The target is a bacterial HPr family phosphocarrier protein.

Target sequence: MKAKGQFTIKNELGLHFRAAAMVVRTLADFRAKVSISNGSTVADARSVLDLMTLAAAPGTKVTVEAEGDDAREAVEALGALIDRNFAE

Starting nanobody, numbered sequentially along the chain: QVQLVETGGGLVQAGGSLRLSCAASGRDFEVYIMAWFRQAPGTEREFVALIDSDGDTDYADSVKGRFVISRDNDKNMAYLQMNSLKSEDTAIYYCGASQYYYEDLVRRREEYKYWGQGTQVTVSS

All structures and binding effects here are computed predictions, not experimental findings.

## Candidate 1: positions 102, 103 and 111

The binder's CDR3 takes Y to L at position 102, E to D at 103 and E to Y at 111. This candidate ranks worse than its parent, the starting design.

In the parent, Y102 lies against target M1, A3, R72 and E76, E103 pairs its backbone with target K2, and E111 forms a salt bridge with target R72. The mutations remove a ring at 102 and a charge at 111, but the candidate cannot be placed reliably, so the cause is unclear.

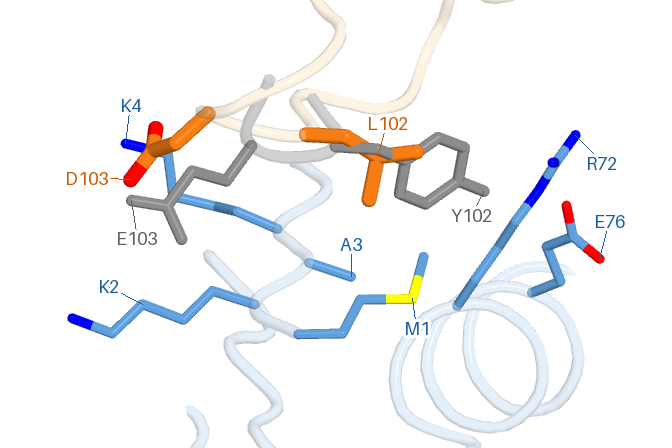
Y to L at 102 and E to D at 103 near target K2, R72 and E76, with old side chains gray, new ones orange and target residues blue. In every panel, a dashed line is a polar contact in that particular model; the text follows the consensus of the predictions, so the two can differ.

## Candidate 2: positions 28, 100 and 101

D to L at position 28 in CDR1, with Y to E at 100 and Y to I at 101 in CDR3, gives a poorer predicted binder.

The parent's D28 pairs with target K10, Y100 rests on target F7, V75 and E76, and Y101 bonds backbone to backbone with target K4. An acid beside target E76 may be unwelcome, though no dependable pose confirms this.

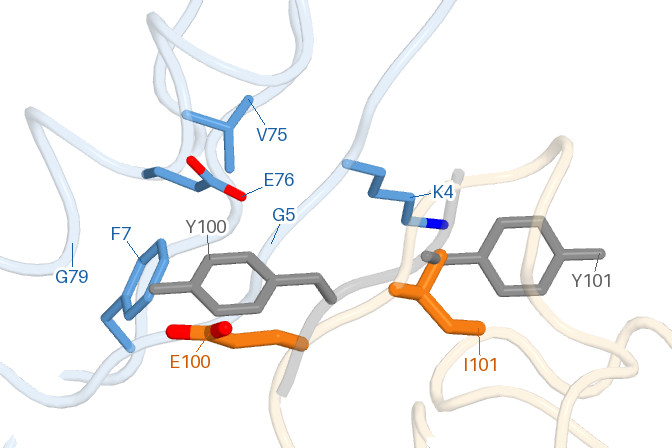
Y to E at 100 and Y to I at 101, with target K4, F7, V75 and E76.

## Candidate 3: positions 28, 54 and 101

The mutations are D to N at position 28, D to L at 54 in CDR2 and Y to Q at 101. The calculation disfavors them.

Leucine's side chain cannot reproduce the hydrogen bond from D54 to target Q6, and glutamine lacks the ring that Y101 offers target K4. The modelled placement is uncertain, and no single mutation can be blamed.

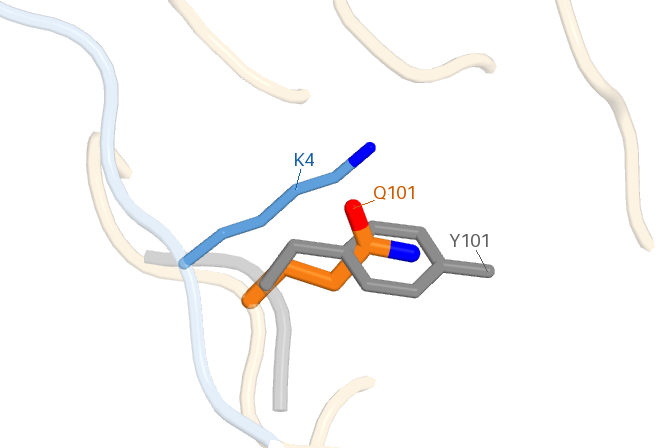
Y to Q at 101 beside target K4.

## Candidate 4: positions 53, 100 and 102

With S to V at position 53 in CDR2, Y to F at 100 and Y to K at 102, the candidate ranks worse.

Each mutation removes a hydroxyl, and in the parent S53 and Y102 hydrogen-bond to target Q6 and E76, respectively. Losing those bonds could matter, but there is no trustworthy pose to inspect.

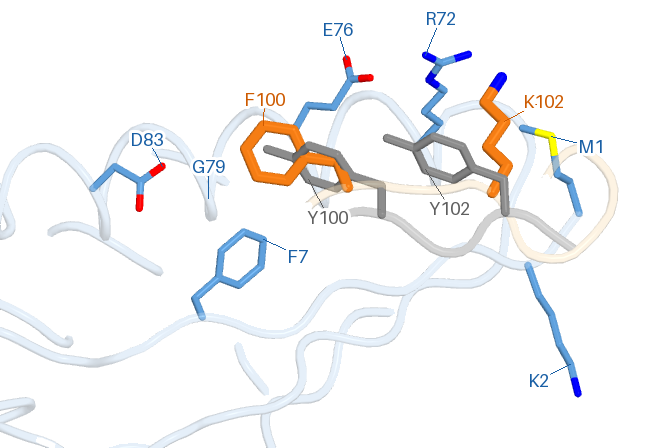
Y to F at 100 and Y to K at 102, with target K2, F7, R72 and E76.

## Candidate 5: position 100

Y to V at position 100 is predicted to stabilize the complex greatly, and this becomes the parent.

Valine touches target F7, V75 and E76, just as tyrosine does. Nearby, Y102 moves its hydrogen bond from target E76 to the backbone of target R72, while D54 loses its bond to target Q6. A compact hydrophobic group probably fits this meeting of strand and helix more easily than a large ring.

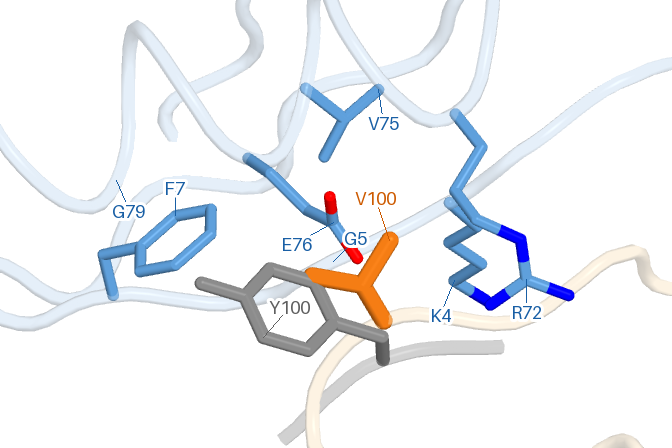
Y to V at 100, with target F7, V75 and E76.

## Candidate 6: positions 28, 54 and 102

D to E at position 28, D to N at 54 and Y to N at 102 leave the ranking essentially unchanged, so the parent stays.

E28 keeps the salt bridge to target K10. N102 gives up target M1, A3 and R72 and bonds to the backbone of target K2. E103 loses its backbone pairing, but E103 and D104 gain salt bridges to target K4 and K2, respectively. Gains and losses appear to cancel.

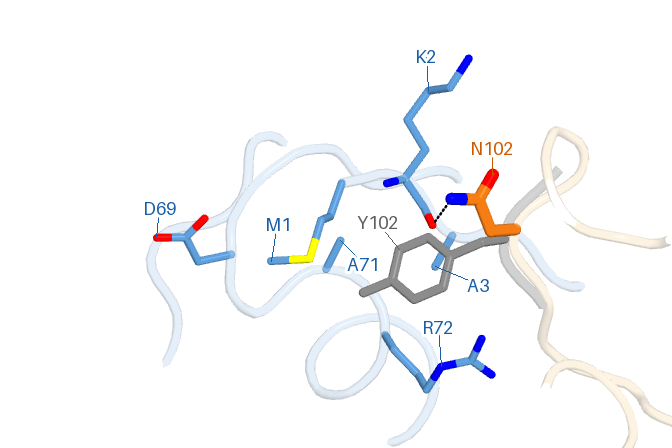
Y to N at 102, with target M1, K2, A3 and R72.

## Candidate 7: position 99

Q to R at position 99, in CDR3, is predicted to destabilize the complex.

Arginine still lies against target F7 and adds a salt bridge to target D83. However, glutamine's hydrogen bond to the backbone of target Q6 disappears, and V100 loses touch with target F7. The new charge pair apparently does not repay the cost of accommodating a longer side chain.

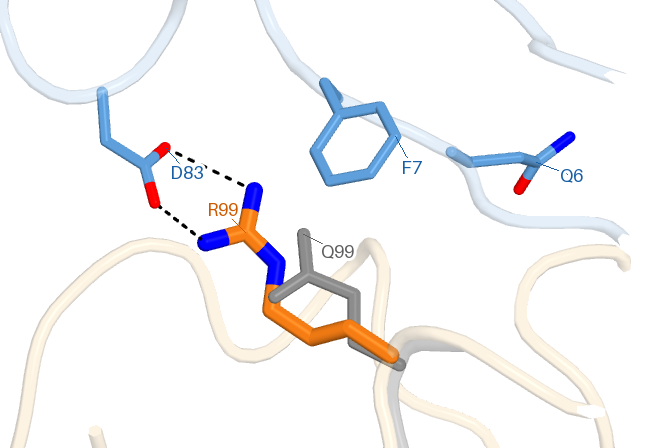
Q to R at 99, with target Q6, F7 and D83.

## Candidate 8: positions 28, 54 and 105

Combining D to Q at position 28, D to H at 54 and L to I at 105 in CDR3 yields a poorer predicted binder.

Q28 only grazes target K10, where D28 forms a salt bridge. H54 gains a hydrogen bond to target Q6, and I105 preserves the contact with target M1. The loosened CDR1 contact is a plausible cost, though it is not isolated.

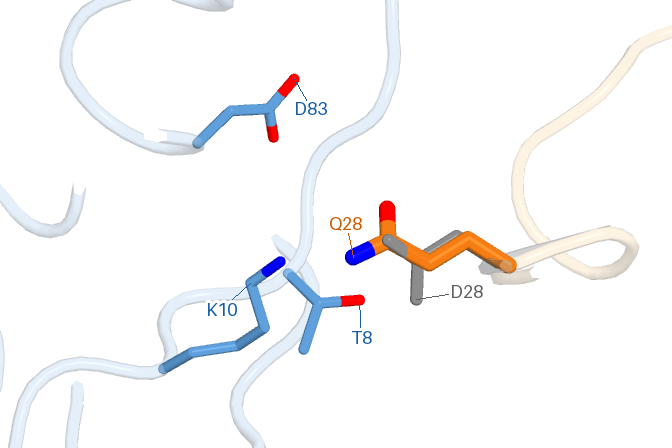
D to Q at 28, with target T8, K10 and D83.

## Candidate 9: positions 31, 53 and 102

V to E at position 31 in CDR1, S to T at 53 and Y to D at 102 are favored by the calculation, and all carry forward.

Valine at 31 touches target Q6 and K61, whereas glutamate lies along target Q6 and F7 and bonds to the backbone of target T8. T53 keeps serine's bond to target Q6. D102 retains only target K2, while salt bridges form from R27 to target D83, E103 to target K4 and D104 to target K2. Better charge pairing may help, but the last two bridges also appear in candidate 6 without a net gain.

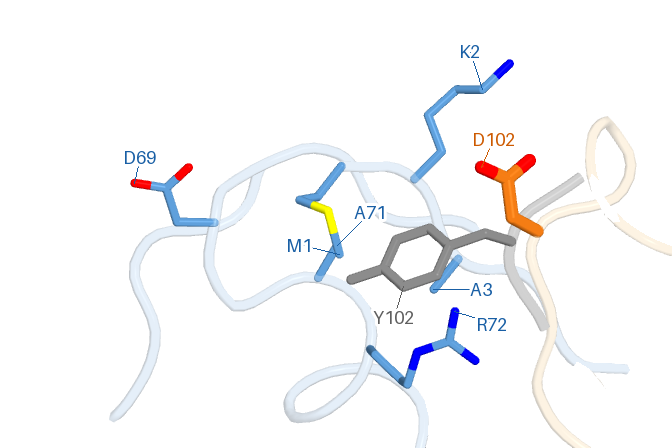
Y to D at 102, with target M1, K2, A3 and R72.

## Candidate 10: position 111

E to D at position 111 ranks far worse.

The salt bridge to target R72 gives way to a hydrogen bond involving the backbone. New bonds from E31 to target T8 and S98 to target R72 do not compensate. Aspartate has the same charge but is one methylene shorter, which suggests that reach matters here.

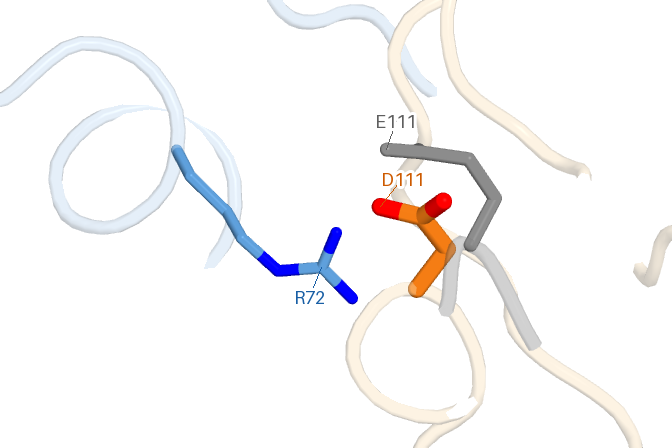
E to D at 111 beside target R72.

## Candidate 11: positions 28, 33 and 106

D to N at position 28 and I to V at 33 in CDR1, with V to I at 106 in CDR3, make a better predicted binder and the new parent.

D28 pairs with target K10 but sits near the like charge of target D83. Neutral N28 hydrogen-bonds to both, and E30 takes over the salt bridge to target K10. T53 and Y101 add bonds to target K61 and Q6, respectively. Positions 33 and 106 make no lasting target contact before or after, so relief of repulsion at 28 is the likeliest explanation, although indirect effects remain possible.

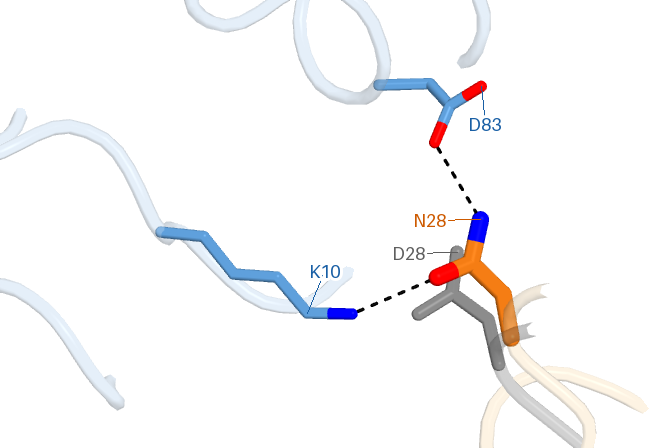
D to N at 28, with target K10 and D83.

## Candidate 12: positions 54, 101 and 102

This candidate carries D to N at position 54, Y to V at 101 and D to L at 102. It is strongly disfavored by the calculation.

N54 trades a salt bridge with target K61 for a hydrogen bond to target Q6. V101 keeps the backbone pairing with target K4 but loses tyrosine's packing there and its bond to target Q6. L102 reaches target M1, A3 and R72, while the E103 and D104 salt bridges vanish. The added packing seems too little to offset these losses.

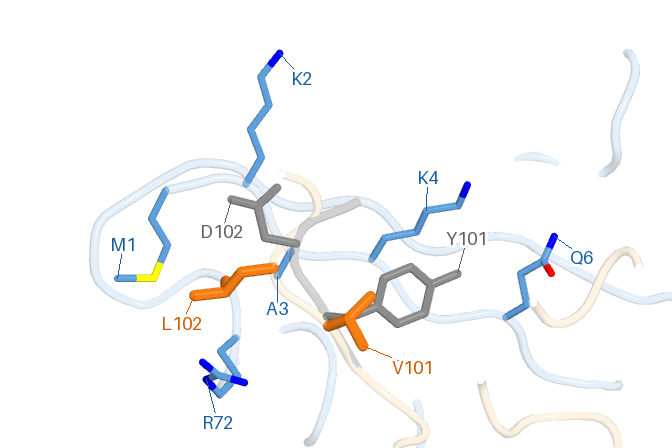
Y to V at 101 and D to L at 102, with target M1, A3, K4, Q6 and R72.

## Candidate 13: position 100

V to Y at position 100 restores the starting residue and is predicted to destabilize the complex.

Tyrosine adds contact with target F7 and a backbone hydrogen bond with target R72. Yet E30 loses its salt bridge to target K10, and Y101 its bond to target Q6. The bulky ring may shift how the rest of the binder sits.

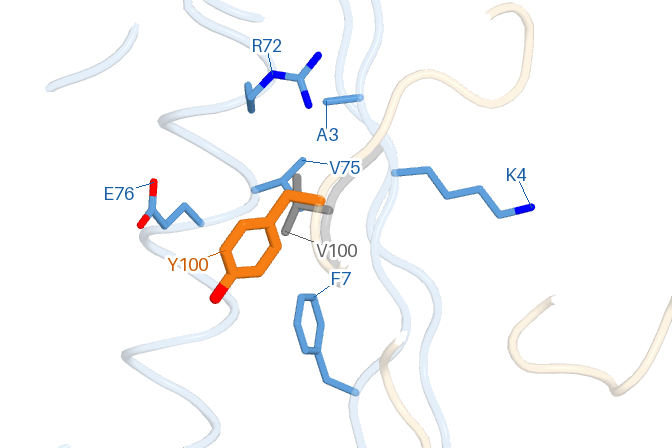
V to Y at 100, with target F7, R72, V75 and E76.

## Candidate 14: positions 53, 100 and 102

With T to S at position 53, V to I at 100 and D to L at 102, the design ranks worse.

S53 keeps its hydrogen bonds but no longer nestles against target Q6. I100 reaches target F7, and L102 exchanges target K2 for M1, A3 and R72. The E30 and Y101 contacts lost in candidate 13 disappear again, as does the bond from N28 to target D83. This fits a size limit at 100 without isolating it.

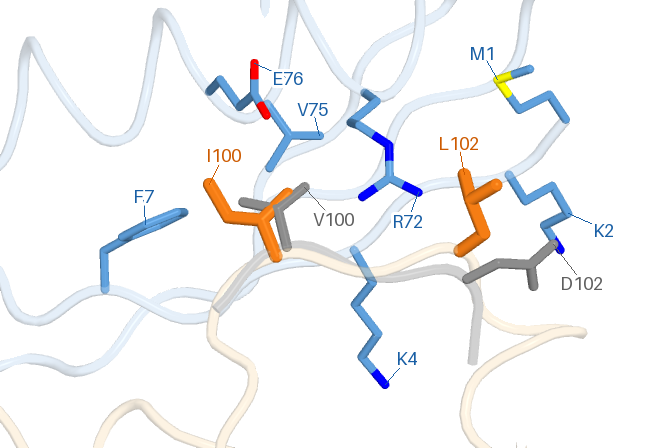
V to I at 100 and D to L at 102, with target M1, F7, R72, V75 and E76.

## Candidate 15: positions 30, 101 and 103

E to L at position 30 in CDR1, Y to R at 101 and E to P at 103 give a much poorer predicted binder.

The acids that pair with target K10 and K4 are removed, and a positive charge replaces the ring beside target K4. Proline also restricts the loop's backbone. These are only possible causes, since the candidate has no reliable modelled placement.

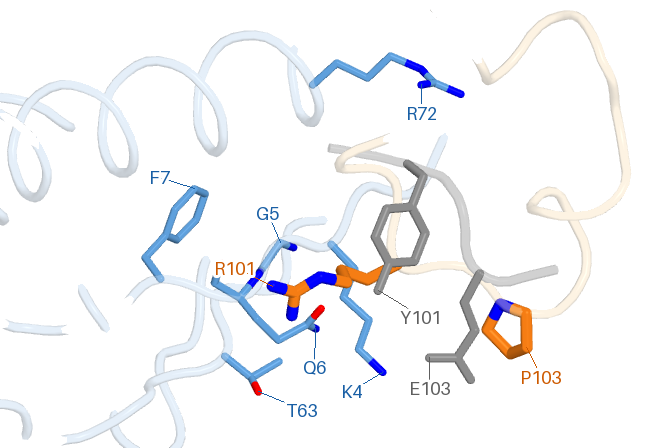
Y to R at 101 and E to P at 103, overlaid on the parent's pose, with target K4, Q6 and R72.

## Candidate 16: positions 99, 101 and 104

Q to R at position 99, Y to E at 101 and D to P at 104, all in CDR3, are predicted to destabilize the complex sharply.

R99 pairs with target D83, but R27 loses that partner. E101 holds target K4 without bonding to target Q6, and P104 forfeits the salt bridge to target K2. D102 gains a bridge to target R72 as E30 loses one to target K10. The new pairs seem poor substitutes for the old network.

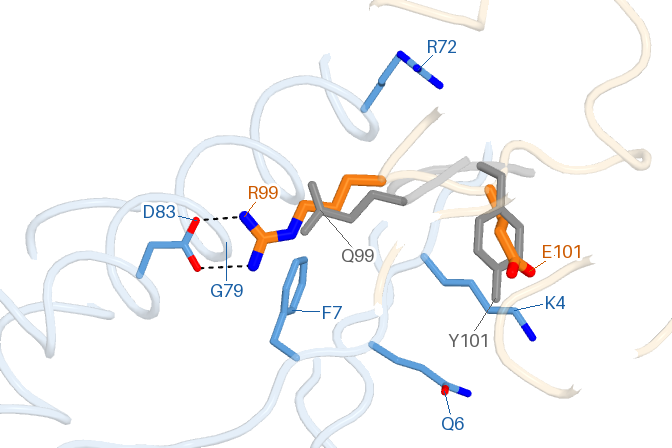
Y to E at 101 and Q to R at 99, with target K4, Q6, F7 and D83.

## What this target wants from a binder

Candidate 11 is the best design overall and ranks far better than the start. It carries N28, E31, V33, T53, V100, D102 and I106.

Final sequence: QVQLVETGGGLVQAGGSLRLSCAASGRNFEEYVMAWFRQAPGTEREFVALIDTDGDTDYADSVKGRFVISRDNDKNMAYLQMNSLKSEDTAIYYCGASQVYDEDLIRRREEYKYWGQGTQVTVSS

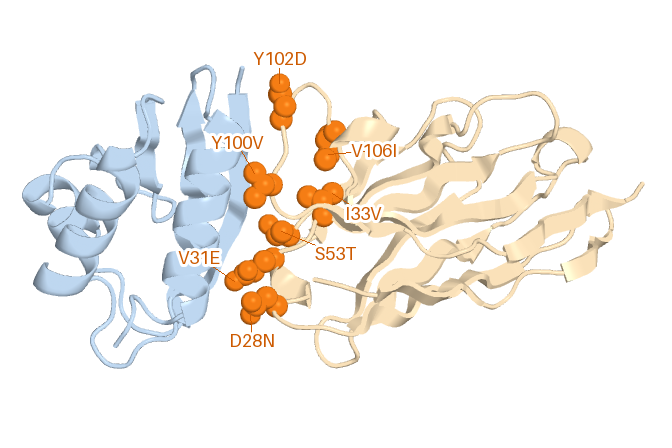
The final complex, with the target pale blue, the binder pale orange and side chains that differ from the start as orange spheres.

The predictions most clearly favor compact valine at 100 against target V75 and E76, glutamate at 111 to reach target R72, and glutamine over arginine at 99 beside target F7. Single mutations support each preference.

Less directly, they favor tyrosine at 101 along target K4 and Q6, and acids at 30, 54, 103 and 104 facing target K10, K61, K4 and K2, respectively. The favored combinations also place asparagine at 28 between target K10 and D83, glutamate at 31 and threonine at 53 against target Q6, and aspartate at 102 by target K2, with R27 paired to target D83.

The calculations argue against added bulk at 100, a shorter acid at 111, and combinations that replace Y101 or strip away the acids facing the target's lysines.